The target was the insertion element IS150 protein InsJ-like helix-turn-helix domain-containing protein from Aeromonas.

Target sequence: MTTNEKVARRKLSLLELAKELNNVSKACKLIGYSRQQFYEIRRNYQTYGAEGLLDKLPGCKGAHPNRVAPEIEQAILDYSLTRPTQGPLRVAQELALQGINVSAGGVRGVWQRHDLLSKHDRLLRLEKTHREQTIELNDEQIRLLERFSPRLAP

Starting minibinder sequence: HKKKKKRKKYKKLLKKLEKELERLKKENNKVLDEIDALEDKMEENKNSGDKELEEYLKERLEYLEEKAKKYFKEMEETMDKMFEVMDKLEELEQ

Predicted structure:
Amino acid sequence: MTTNEKVARRKLSLLELAKELNNVSKACKLIGYSRQQFYEIRRNYQTYGAEGLLDKLPGCKGAHPNRVAPEIEQAILDYSLTRPTQGPLRVAQELALQGINVSAGGVRGVWQRHDLLSKHDRLLRLEKTHREQTIELNDEQIRLLERFSPRLAP
Amino acid sequence: HKKKKKRKKYKKLLKKLEKELERLKKENNKVLDEIDALEDKMEENKNSGDKELEEYLKERLEYLEEKAKKYFKEMEETMDKMFEVMDKLEELEQ
């Protein structure tokens, strides 16, 4: 079973759990998705069925040959910037709840290759990405940047 | 019907498993919080030259990581049981 299929099954399990518990918030907390992710997953499933639960990336080939599965590496990078103060074991476990099987060593390896090994580096990357692009930050990201911004900016 | 009685039994089991998963996740998060704090302390002492402290922190980290991995394994086993119960509930609705 591919990682993409495992993730899709976890998304379906999330939707069914929320229904059986009659509690969206609790289901999200248990499986490790946000409420925003839940509603996007439900909408995609209602619109496209099982196909809507598969992660499909537009063609990113060409300029970025990777020796590791690029969607797994990207998932680690994305999560790490969503939660830049979390350590590698916590990141690995949270991704595993979503069906993405990676080790803490794998997370640390991705960080090393992308110059994100320290918490400081991850916070700097988040601040730079926000400043250079009009990307909306979640509440935790905003709080962390506000707390650490004097130390990050020269 | 008997289907409704059996469905009620599985719904009760699912709620029991949900509470156990919540408990395990809470305990695991406590350990992970300790790990995150310990890693911060290890970074603060990275170039201190205090090899005795460095070794103590590494041993503490190994212990905590093993504890967190045990909790997570129990979480995964509980989730597998929950998904099995949910499959049974889906069968009974047909």

All structures and binding effects reported here were computed, not measured.

## Design 1

K11R+D33S changed binder Lys11, which grazed target Glu20, and Asp33, which formed a salt bridge with target Arg90. The binder was predicted to bind worse than the starting design, which remained the working design. Arg11 made no stable contact, and Ser33 hydrogen-bonded to Arg90 without complementing its charge. Either change could have been responsible.

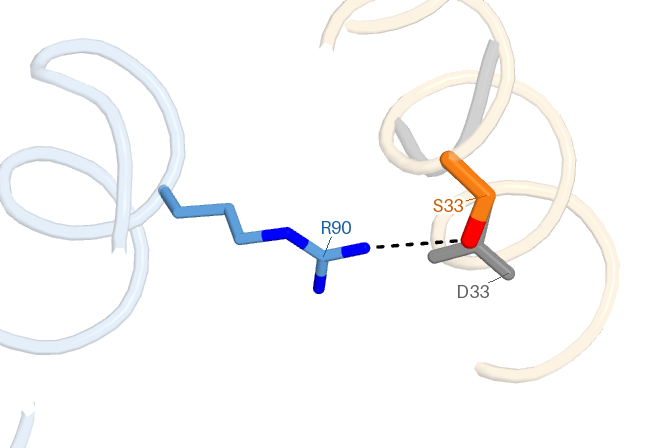
D33S near target Arg90, with old side chains gray, new ones orange and target residues blue. Throughout, dashed lines are the polar contacts of just the one model drawn; the text counts only contacts that most of the models share.

## Design 2

E65R+K69R replaced binder Glu65, which rested on target Leu89, and Lys69, which brushed target Leu89 and Gln93. The modelled interface became neither stronger nor weaker. Both arginines kept those contacts, suggesting that charge mattered little at position 65.

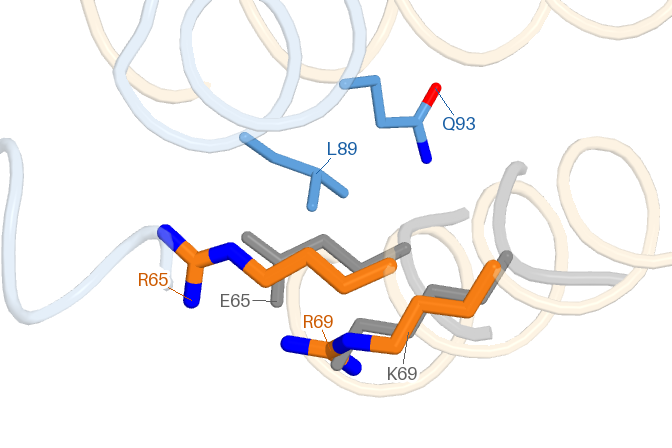
E65R+K69R near target Leu89 and Gln93.

## Design 3

K25Q+E91K changed binder Lys25, which hydrogen-bonded to the backbone of target Lys29, and Glu91, which lacked a stable contact. In prediction, the variant matched the working design. Gln25, also a hydrogen-bond donor, reached the backbone of target Lys29 and Leu30, plausibly filling lysine's role.

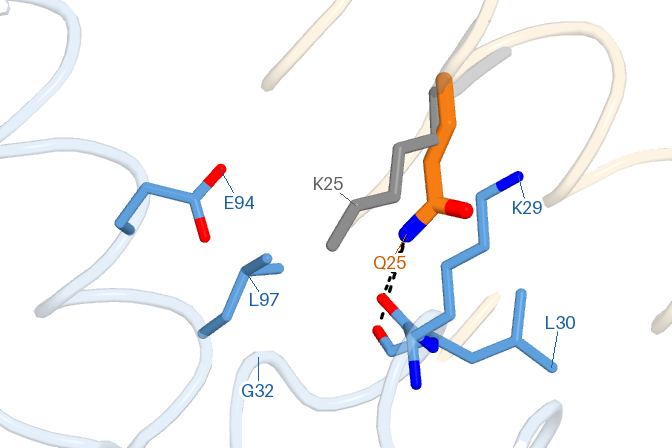
K25Q near target Lys29 and Leu30.

## Design 4

L14K+M86W replaced binder Leu14, which lay against target Glu20, and Met86, which covered target Glu16 and Leu17. The predicted interaction weakened. The binder shifted, and neither new residue held a contact. Tryptophan may have been too bulky for methionine's site, although its effect was not isolated.

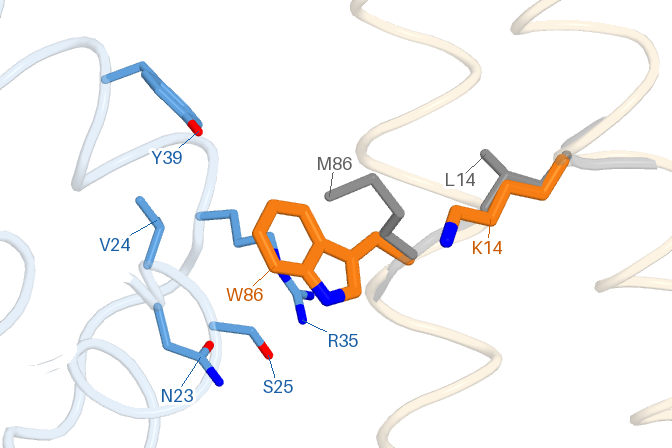
L14K+M86W with target Asn23, Val24, Ser25, Arg35 and Tyr39, the old binder overlaid on the new pose.

## Design 5

N29H+F72M changed binder Asn29, marginally touching target Arg90, and Phe72, seated on target Gln93, Ala96 and Leu97. The pair was detrimental to predicted binding. His29 hydrogen-bonded to target Glu94, and Met72 kept the same partners. These contacts did not explain the loss, though methionine may have packed less fully than the ring.

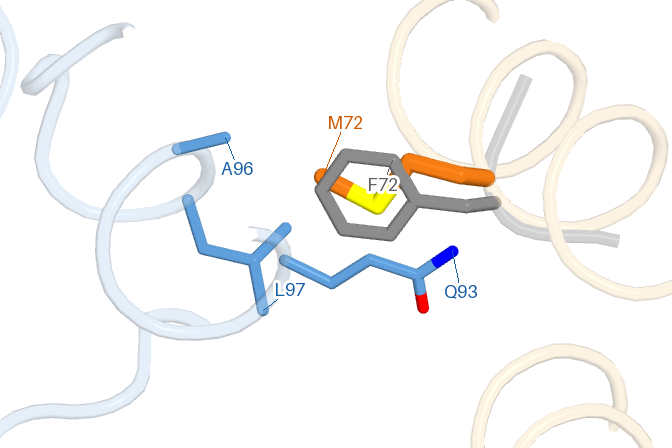
F72M near target Gln93, Ala96 and Leu97.

## Design 6

D33Y+M79W replaced binder Asp33, paired with target Arg90, and Met79, which touched target Leu97. This binder was predicted to bind far more weakly than the working design. It could not be placed reliably, so its contacts were unknown. The large aromatic side chains may have obstructed docking.

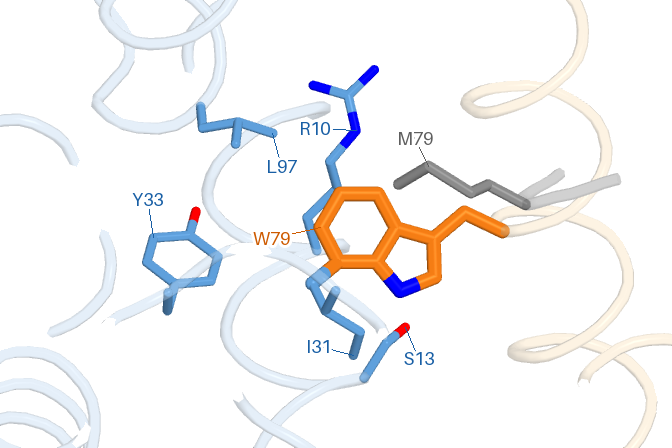
M79W with target Arg10, Ser13, Ile31, Tyr33 and Leu97.

## Design 7

K11R+N29Q changed binder Lys11 and Asn29, which skimmed target Glu20 and Arg90, respectively. Carrying both, the binder was expected to bind worse. Arg11 formed a salt bridge with Glu20 and Gln29 a hydrogen bond with Arg90, while binder Asp36 lost its bond to the target Gly87 backbone. The added polar contacts left the decline without a clear explanation.

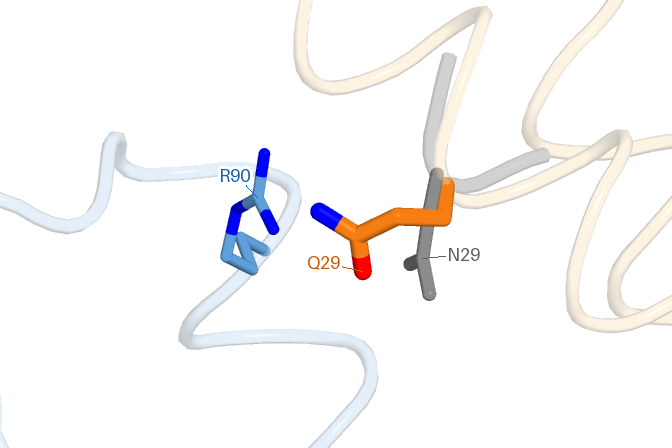
N29Q near target Arg90.

## Design 8

D36E+F83D replaced binder Asp36, which bonded to target Arg90 and the Gly87 backbone, and Phe83, which lay across target Arg10, Ser13 and Ile31. The modelled interface became stronger, and this became the working design.

The longer Glu36 kept both bonds and added packing against target Gln86 and Gly87. Asp83 hydrogen-bonded to Ser13 and, along with binder Asp87, formed a salt bridge with target Arg9. Extra reach and an acid facing an arginine-rich patch could each have contributed.

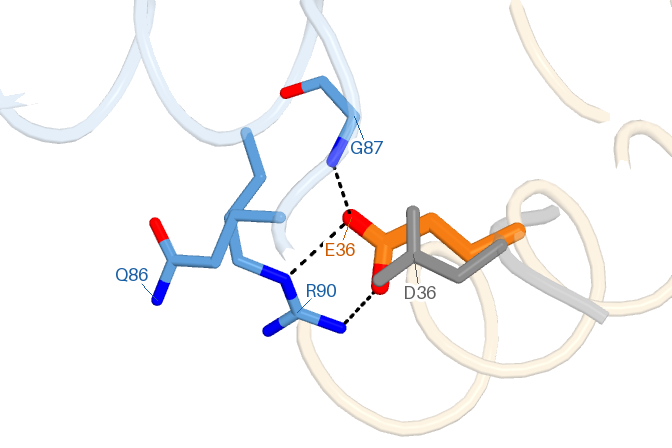
D36E near target Gln86, Gly87 and Arg90.

## Design 9

D33N+M86L changed binder Asp33, paired with target Arg90, and Met86, which contacted target Ser13, Glu16 and Leu17. The variant was computed to be equivalent to the working design. Leu86 preserved the packing, and Asn33 hydrogen-bonded to Arg90. The charge at position 33 appeared dispensable here, perhaps because binder Glu36 also paired with that arginine.

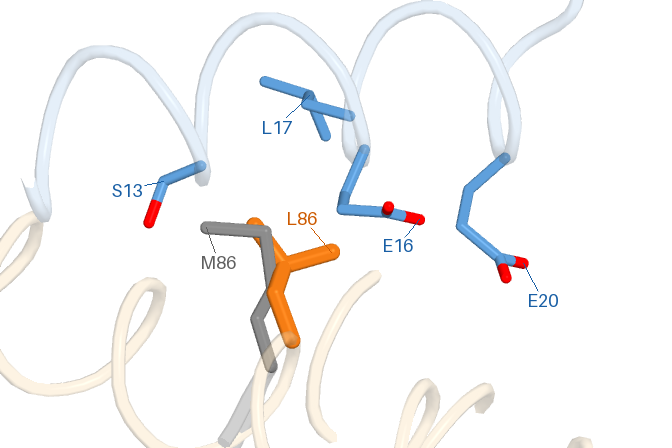
M86L near target Ser13, Glu16, Leu17 and Glu20.

## Design 10

L14A+L89M replaced binder Leu14, touching target Leu17 and Glu20, and binder Leu89, also touching Glu20. The predicted interaction was about unchanged. Ala14 lost contact, while Met89 stayed on Glu20. New packing by binder Lys11 and Glu18 on the same target residues may have compensated.

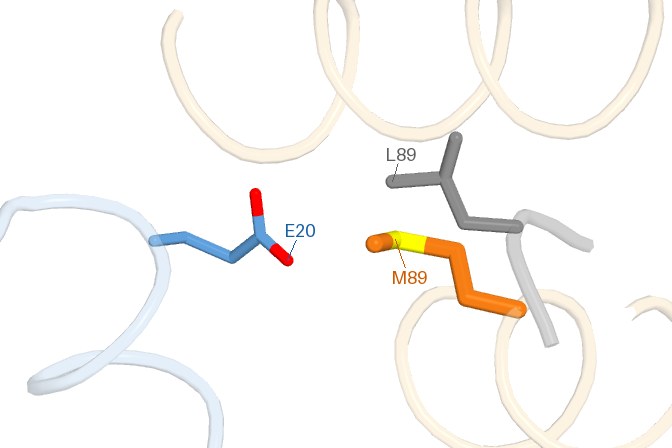
L89M near target Glu20.

## Design 11

K11N+M79Y changed binder Lys11, at the edge of target Glu20, and Met79, which met target Arg10 and Leu97. The pair was detrimental to modelled binding. Asn11 held no contact, Tyr79 retained only Leu97, and the binder moved, losing packing at its Leu14 and Glu18. A rigid ring may have fitted less well than flexible methionine.

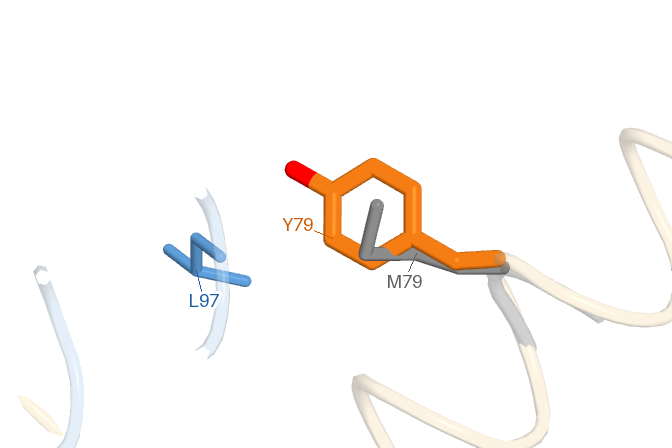
M79Y near target Leu97, the old binder overlaid on the new pose.

## Design 12

L32N+D87P replaced binder Leu32, resting on target Leu89 and Arg90, and Asp87, paired with target Arg9 but close to acidic Glu16. This binder was predicted to bind about as strongly as the working design. Its pose shifted, with Asn32 touching Arg90 and hydrogen-bonding to target Gln93, and Pro87 meeting target Asn22. New contacts and reduced repulsion possibly offset the losses.

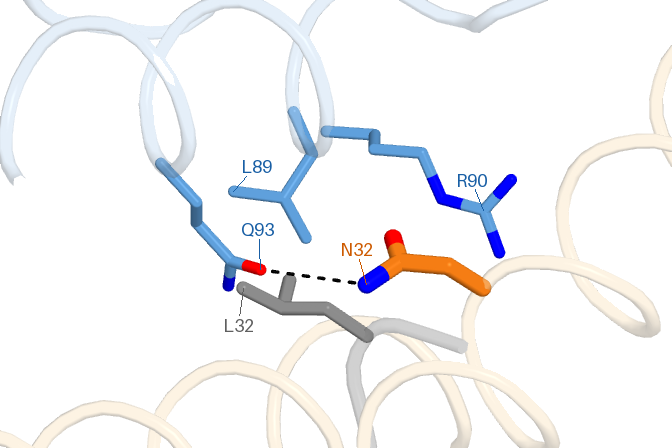
L32N near target Leu89, Arg90 and Gln93.

## Design 13

M86L+D87E changed binder Met86, lying on target Ser13, Glu16 and Leu17, and Asp87, paired with target Arg9. The binder was expected to bind like the working design. Leu86 kept its site and also reached target Glu20, while binder Glu87 and Asp83 both lacked salt bridges to Arg9. Those bridges were apparently minor or compensated.

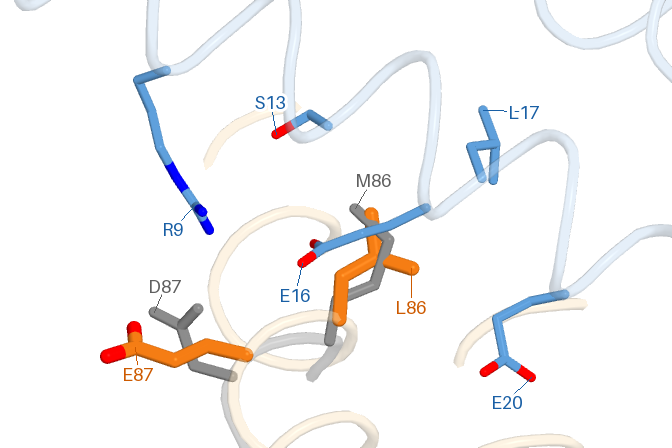
M86L+D87E near target Arg9, Ser13, Glu16, Leu17 and Glu20.

## Design 14

L32V+A68F replaced binder Leu32, against target Leu89 and Arg90, and Ala68, which lightly touched target Leu89 and Gln93. The predicted interface became far weaker. No reliable bound arrangement emerged. Phenylalanine may have overfilled alanine's space, although valine's shorter reach and lower helix propensity could also have mattered.

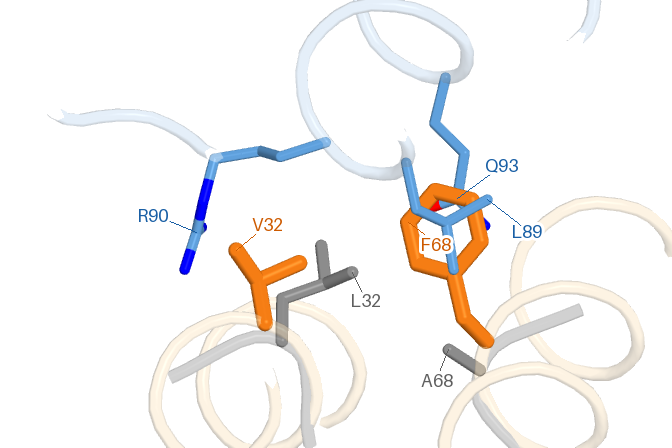
L32V+A68F overlaid on the earlier pose, with target Leu89, Arg90 and Gln93.

## Design 15

N29W+M79Y changed binder Asn29, now hydrogen-bonded to target Arg90, and Met79, touching target Arg10 and Leu97. In prediction, the variant behaved as a compromised binder. Trp29 lost the hydrogen bond, Tyr79 kept only Leu97, and the pose shifted. The resemblance to design 11 implicated tyrosine without isolating it.

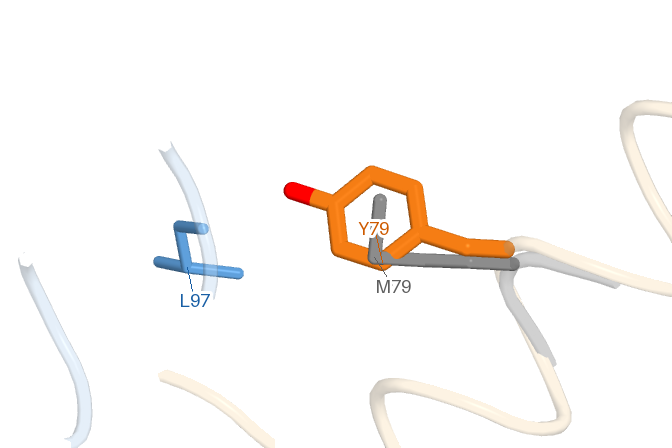
M79Y with target Leu97, the old binder superposed on the new pose.

## Design 16

E18V+E90R replaced binder Glu18, which paired with target Lys26 and touched Leu21 and Leu30, and binder Glu90, which sat near the like-charged target Glu16. The predicted interaction strengthened, and both changes entered the working design.

Val18 presented a nonpolar side chain to Leu30. The binder's new Arg90 packed against target Leu12 and Glu16 and formed a salt bridge with the latter, while binder Lys11 paired with target Glu20. Turning repulsion into attraction probably helped, but valine's share could not be separated.

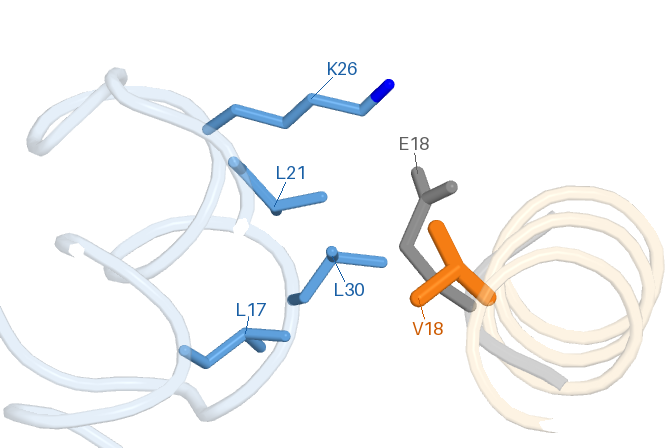
E18V near target Leu17, Leu21, Lys26 and Leu30.

## Design 17

E22P+D83E changed binder Glu22, paired with target Lys26, and Asp83, now bonded to target Arg10 and Ser13. The pair was detrimental to computed binding. Glu83 kept both bonds and added a salt bridge to target Arg9, whereas Pro22 touched target Leu30 and lost the Lys26 bridge. That loss and proline's tendency to disrupt helices were plausible causes.

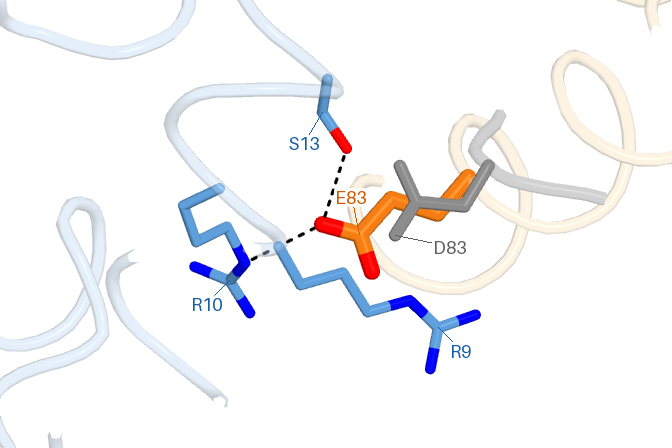
D83E near target Arg9, Arg10 and Ser13.

## Design 18

L32Y+E39L replaced binder Leu32, against target Leu89, Arg90 and Gln93, and Glu39, which grazed target Gly87 and Pro88. This binder was predicted to bind more weakly. Tyr32 hydrogen-bonded to Gln93 but left Leu89, Leu39 held no contact, and binder Met79 lost target Leu97. Reduced hydrophobic packing may have outweighed the new bond.

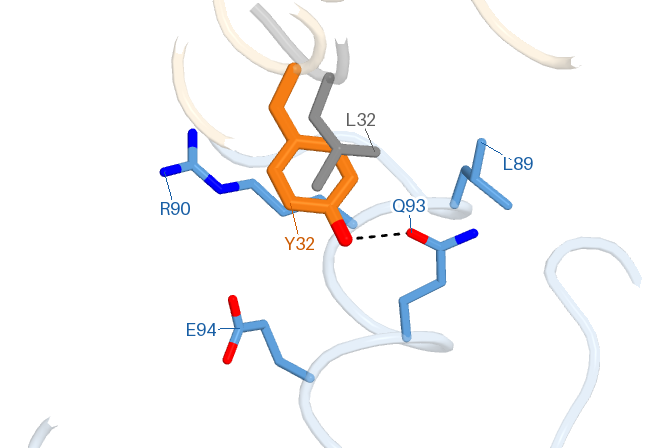
L32Y near target Leu89, Arg90, Gln93 and Glu94.

## Final design and target preferences

Design 16, carrying E18V+D36E+F83D+E90R, was best overall and was predicted to bind far better than the starting design.

Final sequence: HKKKKKRKKYKKLLKKLVKELERLKKENNKVLDEIEALEDKMEENKNSGDKELEEYLKERLEYLEEKAKKYFKEMEETMDKMDEVMDKLRELEQ

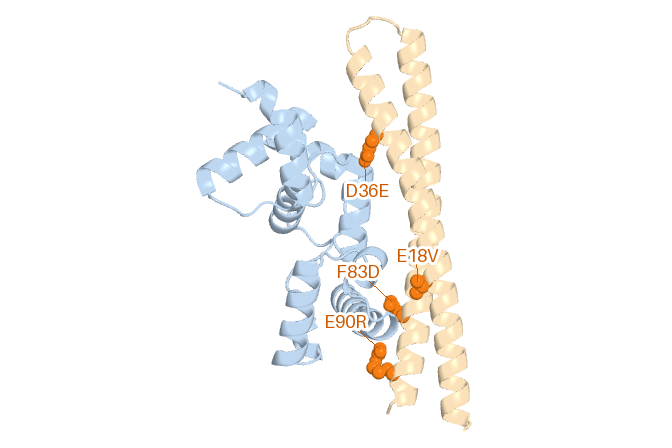
The final complex, with the target pale blue, the binder pale orange and the changed side chains as orange spheres.

The predictions favored complementary charges around nonpolar packing, although changes were only assessed in pairs. Acids at binder positions 33 and 36 faced target Arg90, those at 80, 83 and 87 faced target Arg9 or Arg10, and those at 22 and 40 met target Lys26 and Lys119. Basic binder residues at 11 and 90 matched target Glu20 and Glu16.

The favored packing placed binder Val18 and Leu21 on target Leu30, binder Leu32 on target Leu89, binder Phe72 and Met79 on target Leu97, and methionine or leucine at 86 on target Leu17. The predictions disfavored designs with aromatic residues at binder positions 32, 33, 68, 79 or 86, proline at 22, or replacements of Lys11 or Asn29.